# Designing a nanobody against an AsnC/Lrp ligand binding domain

The target is the transcription regulator AsnC/Lrp ligand binding domain-containing protein from Thermofilaceae.

Target sequence, possibly a single domain of the protein: MSEKITVYILVNTQVGKEDEVLKAIRSMEFVEEAYVVYGEFDIIAKLKLPALELLEQAVSNIRKMGGVTKTSTLITSSR

Starting nanobody, numbered sequentially rather than by an antibody scheme: QVQLQESGGGLVQPGGSLRLSCAASGSISSFNSVGWYRQPPGKQREWVATIFRSGSTVYADSVKGRFAISRDNAKNTVYLQMNDLKPEDTAVYYCNAHLYGVDSWGQGTQVTVSS

The two are predicted to dock like this:
Amino acid sequence: MSEKITVYILVNTQVGKEDEVLKAIRSMEFVEEAYVVYGEFDIIAKLKLPALELLEQAVSNIRKMGGVTKTSTLITSSR
Amino acid sequence: QVQLQESGGGLVQPGGSLRLSCAASGSISSFNSVGWYRQPPGKQREWVATIFRSGSTVYADSVKGRFAISRDNAKNTVYLQMNDLKPEDTAVYYCNAHLYGVDSWGQGTQVTVSS
Repeated sequence: MSEKITVYILVNTQVGKEDEVLKAIRSMEFVEEAYVVYGEFDIIAKLKLPALELLEQAVSNIRKMGGVTKTSTLITSSR
Repeated sequence: QVQLQESGGGLVQPGGSLRLSCAASGSISSFNSVGWYRQPPGKQREWVATIFRSGSTVYADSVKGRFAISRDNAKNTVYLQMNDLKPEDTAVYYCNAHLYGVDSWGQGTQVTVSS
């Protein structure tokens, strides 16, 4: 059976906006889990998409959130 | 684990309509999403439509305006209304329910669109 597509989106935020952005990301229909992290990015989000054609909409929705400064998208391989 | 059973498939002429049902053994409203996929003959399974817990819906471009997904929580059933059916809609249609990284799948129902 075909499986949904797993995508990780790495997010940077304005200083002090991490919790606000995390809460908004966690409310998205496609998001399974998300965490504030340390390192180059501030937040990692795991998304499950029914199809890859929905990725642009998901990324756009995150980019539009107040406090989001950068996103980076990792699409998992089937391997 | 929830069991899903599809029904409502069959043979229909182009331009016709069918309504597929996906009945769940448990509460359908507790899933993050419930959706329909289809596998055309000799092709990979493809996504068709999804309804989220919130009631929001999303559709594949190939079916927008012709198919409508809906949910009846009291009956623990998700529907796919298929209108203006075309030969390329011929496939086995599968129901999927998703909760926190776990997917449940039905056994599938055959839809054949042929003159």

All structures and outcomes here are computed, so each verdict reflects a predicted interface score and not a measured affinity.

## CDR2, CDR1 and the target's Glu29–Phe30 loop

The binder's Phe52, in CDR2, rests against the target's loop residues Glu29 and Phe30. What does Phe52→Leu do?

This candidate is inferior by the score, and the starting design remains the incumbent, the best design so far. No reliable binding arrangement is predicted. Leucine is still hydrophobic, but it probably covers this part of the loop less well than a broad aromatic ring.

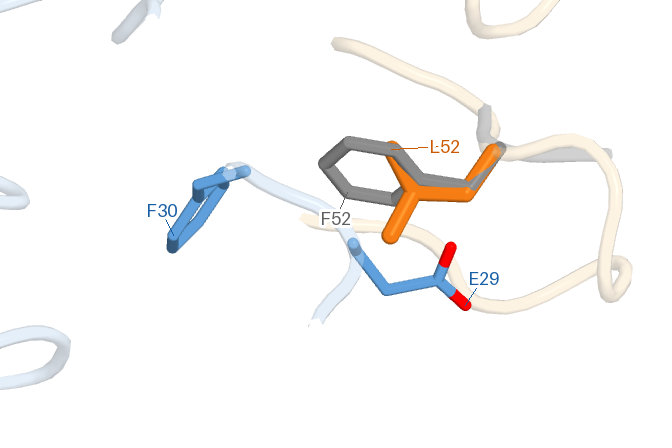
Phe52→Leu is overlaid on the earlier pose, with the old side chain in gray, the new one in orange and target Glu29 and Phe30 in blue. Throughout, dashed lines are the polar contacts of just the one model drawn; the description keeps to bonds found in a majority of the models.

In the binder's CDR3, Tyr100 grazes target Glu32 and Asp103 grazes target Lys4. How do Tyr100→His and Asp103→Asn fare together with Phe52→Gly, beside target Glu29 and Phe30?

They are expected to hurt greatly and are not kept. The nanobody cannot be placed with confidence. Losing the ring at position 52 is a plausible cause, although the CDR3 substitutions may share the blame.

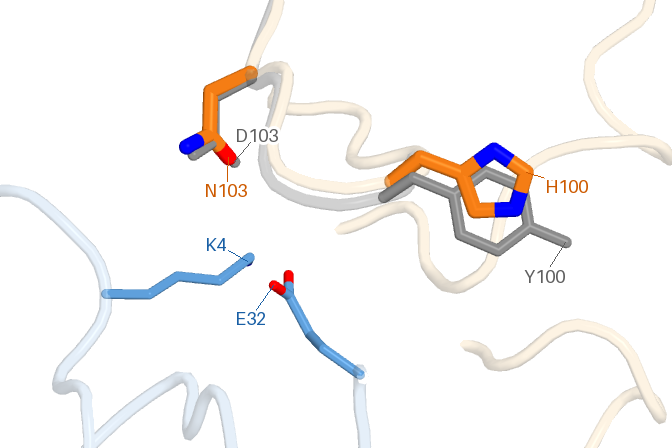
Tyr100→His and Asp103→Asn are overlaid on the earlier pose near target Lys4 and Glu32.

The binder's Asn32, in CDR1, has no consistent contact with the target. Does Asn32→Lys make a difference?

It does: the candidate is superior by the score and becomes the incumbent, so Lys32 is carried forward. The lysine hydrogen-bonds to the backbone of target Glu29 and Val31. Its long, flexible side chain probably brings an amino group to carbonyl oxygens that asparagine cannot reach. A target's main chain can offer useful partners just as its side chains do.

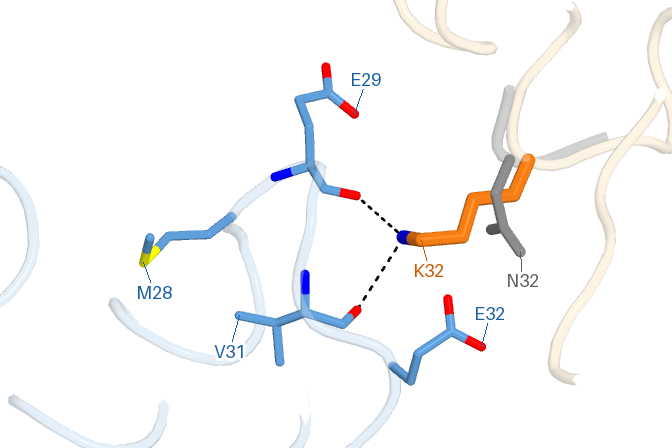
Asn32→Lys is shown with target Met28, Glu29, Val31 and Glu32.

With Lys32 in the binder, what follows from Phe52→Ala, at the ring that meets target Glu29 and Phe30?

The result is far inferior by the score, and Phe52 stays. No dependable complex emerges. A methyl group replaces little of the ring's surface, and apparently nothing in this candidate makes up the difference.

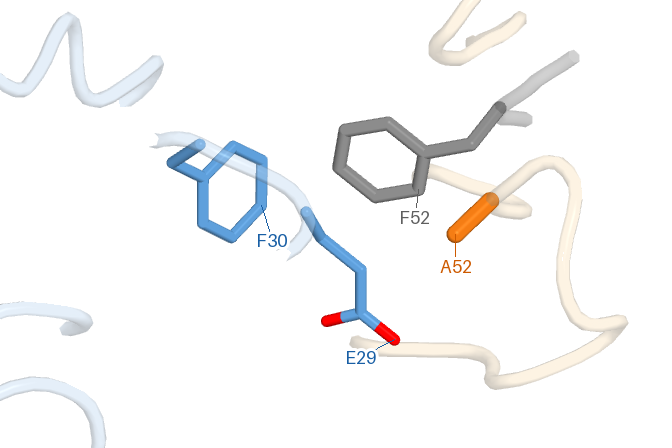
Phe52→Ala is shown beside target Glu29 and Phe30.

Farther along CDR2, the binder's Val58 just brushes target Phe30. How does Val58→Lys compare with the incumbent?

The two are about level by the score, so the substitution is not adopted. Lys58 lies against target Phe30 and Leu54 and hydrogen-bonds to target Gln57. Elsewhere, binder Tyr37 gains a hydrogen bond to the backbone of target Pro50, and binder Asp103 forms a salt bridge with target Lys48. These added contacts do not explain the lack of progress.

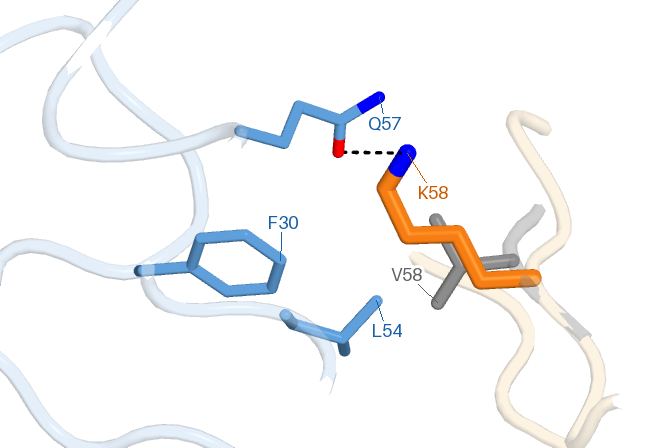
Val58→Lys appears with target Phe30, Leu54 and Gln57.

Also in CDR2, the binder's Thr50 lightly touches target Pro50, while its Ser54 hydrogen-bonds to target Glu29. What is the effect of Thr50→Leu with Ser54→Tyr?

The pair is expected to hurt badly and is discarded. The prediction settles on no trustworthy arrangement. Both substitutions replace a small hydroxyl-bearing side chain with a bulkier one, so crowding or lost hydrogen bonding could be responsible, at either position.

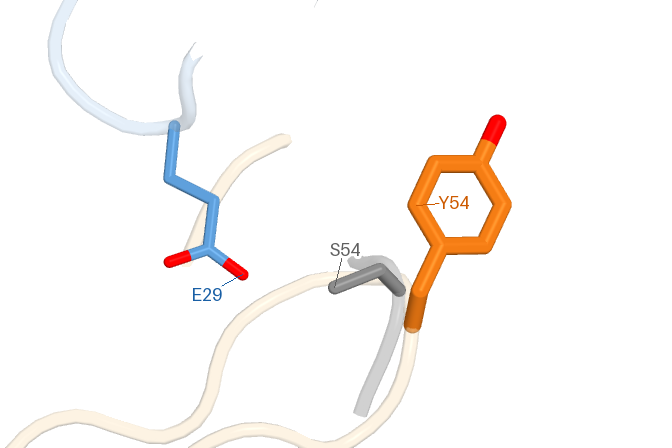
Ser54→Tyr is shown next to target Glu29.

## CDR3 and the target's Lys4 and Glu32

The binder's His98 leans on target Lys4 and hydrogen-bonds to target Glu32, a strand residue. What comes of His98→Trp?

It is expected neither to help nor to hurt appreciably, and the incumbent stands. Trp98 spreads across target Lys4, Glu32 and Lys48 but lacks the histidine's hydrogen bond. Binder Lys32 also trades its bond to the backbone of target Glu29 for simple packing against that residue. The wider contact may roughly offset the polar losses.

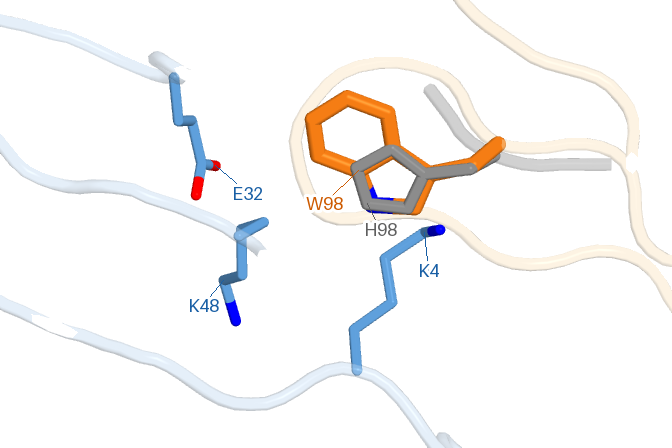
His98→Trp is shown among target Lys4, Glu32 and Lys48.

## Along CDR2, from target Glu29 to Glu53

The binder's Ser54 hydrogen-bonds to target Glu29, and its Tyr59 skims Glu53 in a target helix. Where does a candidate with Ser54→Gly and Tyr59→Phe land?

It is far inferior by the score and is dropped. With no credible complex to inspect, the cause is uncertain. Each substitution removes a hydroxyl group, and glycine may also loosen CDR2, making it more costly to hold in a binding shape.

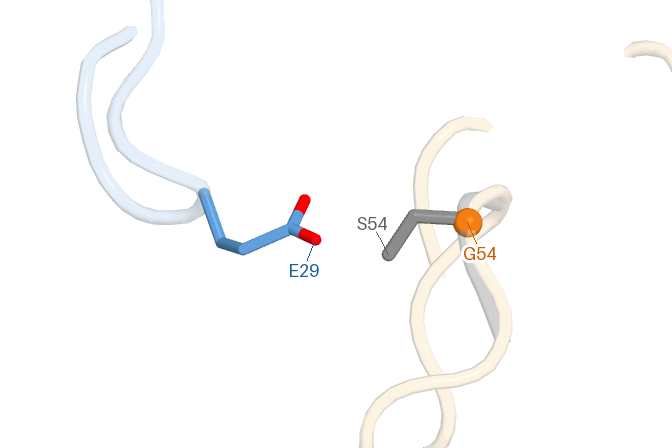
Ser54→Gly is overlaid on the earlier pose beside target Glu29.

The binder's Phe52 covers target Glu29 and Phe30, while its Ser56 and Tyr59 make only glancing contact with target Glu29 and Glu53, respectively. What about Phe52→Asn, Ser56→Ala and Tyr59→Leu together?

This set is expected to hurt severely, leaving the incumbent unchanged. The nanobody's position becomes uncertain. A small polar amide seems a poor partner for target Phe30, though its effect cannot be separated from the other substitutions.

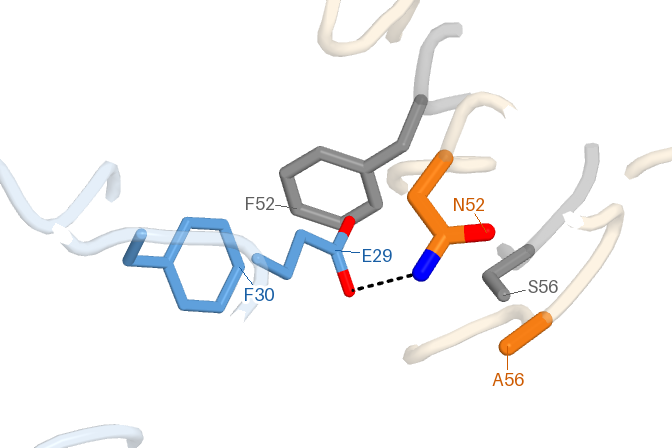
Phe52→Asn and Ser56→Ala appear with target Glu29 and Phe30.

## The CDR2 and CDR3 patches

The binder's Thr50 grazes target Pro50, its Phe52 lies on target Glu29 and Phe30, and its CDR3 residue Asn96 hydrogen-bonds to target Lys4. How does the combination of Thr50→His, Phe52→Ile and Asn96→Arg perform?

By the score it is far inferior, and none of it is retained. No convincing placement is found. Arginine could repel the positively charged target Lys4, while histidine and isoleucine reshape the CDR2 surface, and any of these might contribute.

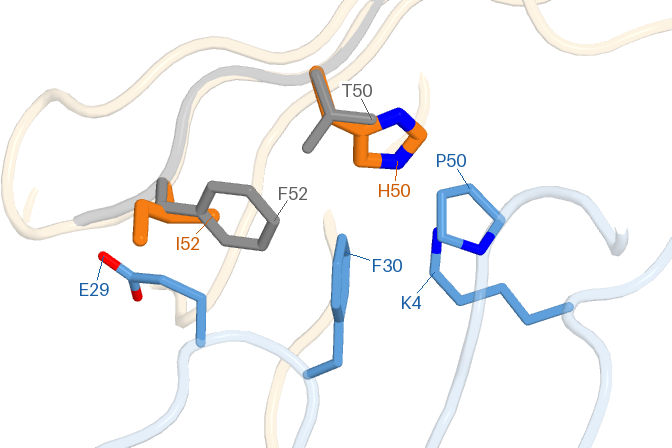
Phe52→Ile and Thr50→His are overlaid on the earlier pose with target Lys4, Glu29, Phe30 and Pro50.

Within the binder's CDR3, His98 contacts target Lys4 and Glu32, Tyr100 now rests on target Glu32, and Val102 has no lasting target contact. What happens with His98→Trp, Tyr100→Pro and Val102→Tyr?

Together they are expected to help, and all three join Lys32 in the new incumbent. Trp98 lies against target Lys4, Glu32 and Lys48, Pro100 keeps the contact with target Glu32, and Tyr102 stays off the interface. The binder's framework residue Arg45 comes to rest on target Ser2, while its Lys32 loses the hydrogen bond to the backbone of target Glu29.

Since His98→Trp alone makes little difference, the gain appears to need at least one of its companions. Proline restricts the backbone and might hold CDR3 in a shape that suits the tryptophan, but this candidate does not isolate that effect.

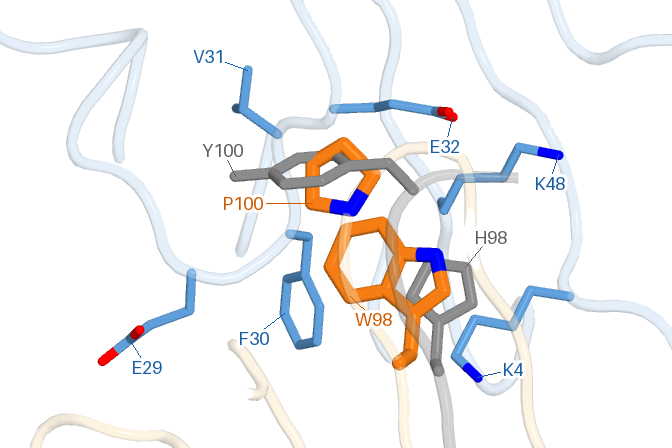
His98→Trp and Tyr100→Pro are shown with target residues including Lys4, Glu32 and Lys48.

In this incumbent, binder Val58 brushes target Leu54 and binder Asn96 still hydrogen-bonds to target Lys4. What is predicted for Val58→Lys with Asn96→Leu?

The candidate is far inferior by the score and is set aside. It yields no reliable complex. Suspicion falls on Leu96, whose side chain cannot accept a hydrogen bond from lysine, because Val58→Lys alone is about neutral. That comparison involves a different CDR3, however, so the inference is tentative.

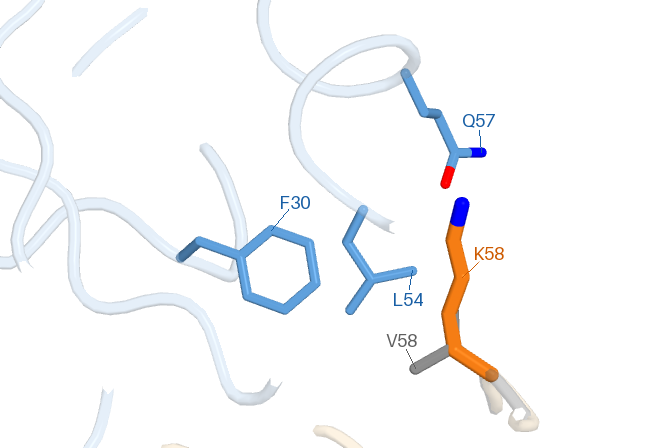
Val58→Lys is overlaid on the earlier pose near target Phe30, Leu54 and Gln57.

The binder's Phe52 sits against target Glu29 and Phe30, and its Pro100 against target Glu32. How do Phe52→Ala and Pro100→Gly fare as a pair?

They are expected to hurt greatly, so the incumbent holds. Ala52 reaches target Glu29 but not Phe30, and Gly100 scarcely meets target Glu32. Binder Tyr37 and Trp105 gain contact with target Glu3, as does binder Trp98 with target Phe30. Meanwhile, binder Arg45 leaves target Ser2, and binder Asp61 loses its backbone hydrogen bond to target Glu53. Thinner packing in both patches, perhaps with a floppier CDR3, probably outweighs the gains.

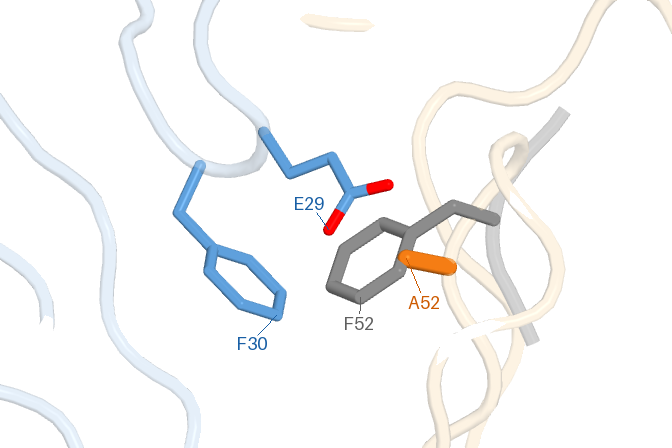
Phe52→Ala appears alongside target Glu29 and Phe30.

What does Val58→Ile do at the binder position that only grazes target Leu54?

It leaves the score essentially unchanged and is not carried forward. The slightly larger side chain settles against target Phe30 and Leu54, but binder Asp61 loses its backbone hydrogen bond to target Glu53. A modest hydrophobic gain may be cancelled by that loss.

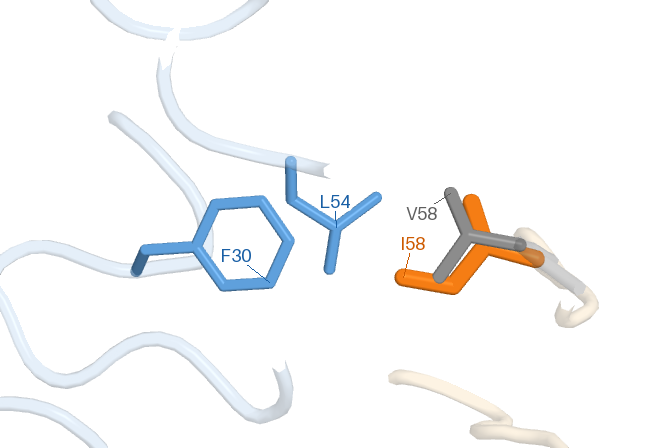
Val58→Ile is shown with target Phe30 and Leu54.

With binder Phe52 on target Glu29 and Phe30, and binder Val58 at the edge of target Leu54, what results from combining Phe52→Ala and Val58→Lys?

This candidate is superior by the score, and both substitutions enter the incumbent. Ala52 touches target Glu29, while Lys58 forms a salt bridge with that glutamate and lies along target Phe30 and Leu54. Binder Ser33 now packs against target Glu29 and hydrogen-bonds to it, as binder Ser54 gives up its own bond there. Binder Lys32 gains a hydrogen bond to the backbone of target Arg26.

On an earlier incumbent, Phe52→Ala alone is far inferior and Val58→Lys alone is neutral, which suggests that they cooperate. Removing the ring may open a path for the lysine's charged tip to reach target Glu29, while its hydrocarbon stem covers target Phe30 in the ring's place.

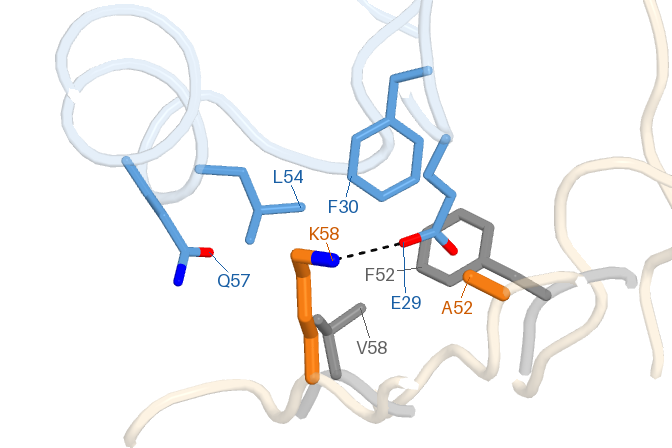
Val58→Lys and Phe52→Ala are shown with target Glu29, Phe30, Leu54 and Gln57.

The binder's Tyr59 and Gly101 lightly touch target Glu53 and Glu32, respectively, and its Asn96 hydrogen-bonds to target Lys4. Where do Tyr59→Trp, Asn96→Gln and Gly101→Ala lead?

The trio is expected to hurt badly and is rejected. The complex cannot be modelled with confidence. Glutamine keeps the amide, but its extra length could misplace that group relative to target Lys4. Added bulk at the other two positions is also a possible cause.

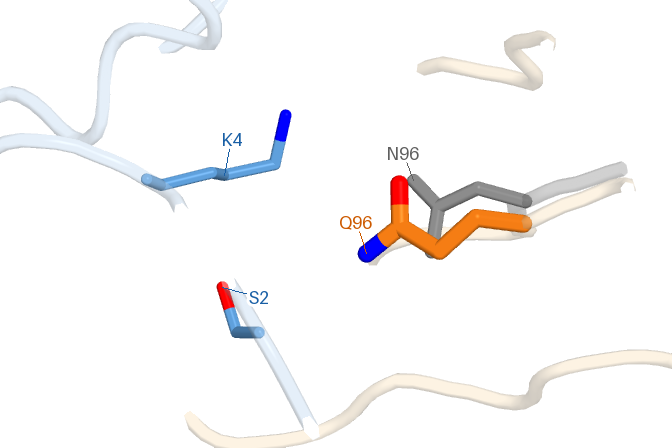
Asn96→Gln is shown near target Ser2 and Lys4.

The binder's Gly101, in CDR3, makes only slight contact with target Glu32. How does Gly101→Phe compare?

It is inferior by the score, so glycine stays. Phe101 makes a backbone hydrogen bond to target Glu32 and rests against target Glu32 and Glu33. Binder Tyr37 gains a hydrogen bond to target Lys4, and binder Arg45 and Thr50 pack against target Glu3 and Phe30, respectively. However, binder Ser33 and Thr50 both lose hydrogen bonds to target Glu29. The ring may shift the nanobody away from that polar network while gaining little from an acidic surface.

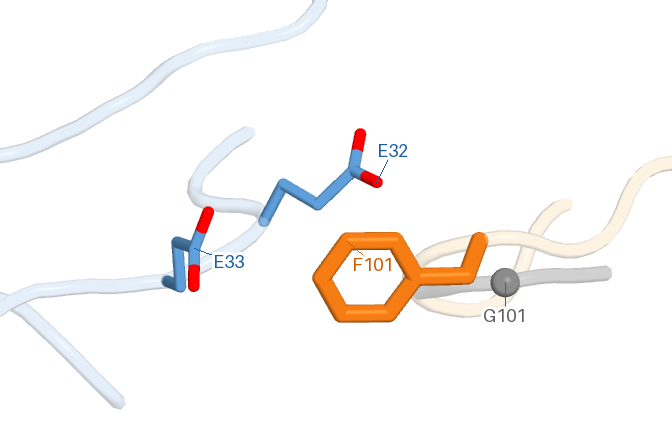
Gly101→Phe appears beside target Glu32 and Glu33.

## The whole interface

The best design overall carries Asn32→Lys, Phe52→Ala, Val58→Lys, His98→Trp, Tyr100→Pro and Val102→Tyr. It is far superior to the start by the score, and its interface is predicted with moderate confidence.

Final sequence: QVQLQESGGGLVQPGGSLRLSCAASGSISSFKSVGWYRQPPGKQREWVATIARSGSTKYADSVKGRFAISRDNAKNTVYLQMNDLKPEDTAVYYCNAWLPGYDSWGQGTQVTVSS

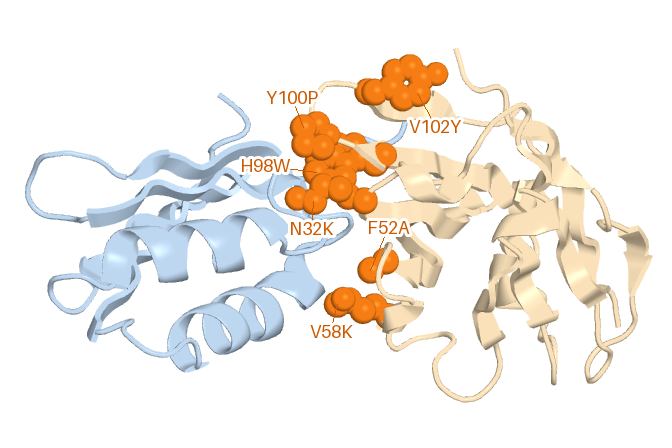
The whole final complex shows the target in pale blue and the binder in pale orange, with side chains that differ from the start as orange spheres.

Around target Glu29 and Phe30, the predictions favor polar partners for the glutamate and nonpolar cover for the ring. The binder's Lys58 supplies both when paired with a small Ala52, and its Ser33 and Thr50 add hydrogen bonds from compact side chains. A long hydrogen-bond donor, binder Lys32, reaches the target backbone at Arg26, Met28 and Val31.

Around target Lys4 and Glu32, they favor a broad aromatic residue at binder position 98, in company with Pro100 and Tyr102. The binder's short amide Asn96 hydrogen-bonds to target Lys4, and its acidic Asp103 forms a salt bridge there. In the framework, binder Trp47 covers target Pro50, Ala51, Glu53 and Leu54 in both the starting and final designs, although no candidate tests its importance.

The predictions disfavor shrinking binder Phe52 without a partner such as Lys58, and they disfavor phenylalanine at binder position 101. Every candidate that alters the binder's Thr50, Ser54, Tyr59 or Asn96 is far inferior by the score, but always alongside other substitutions, so keeping those residues is a sensible precaution rather than a demonstrated requirement.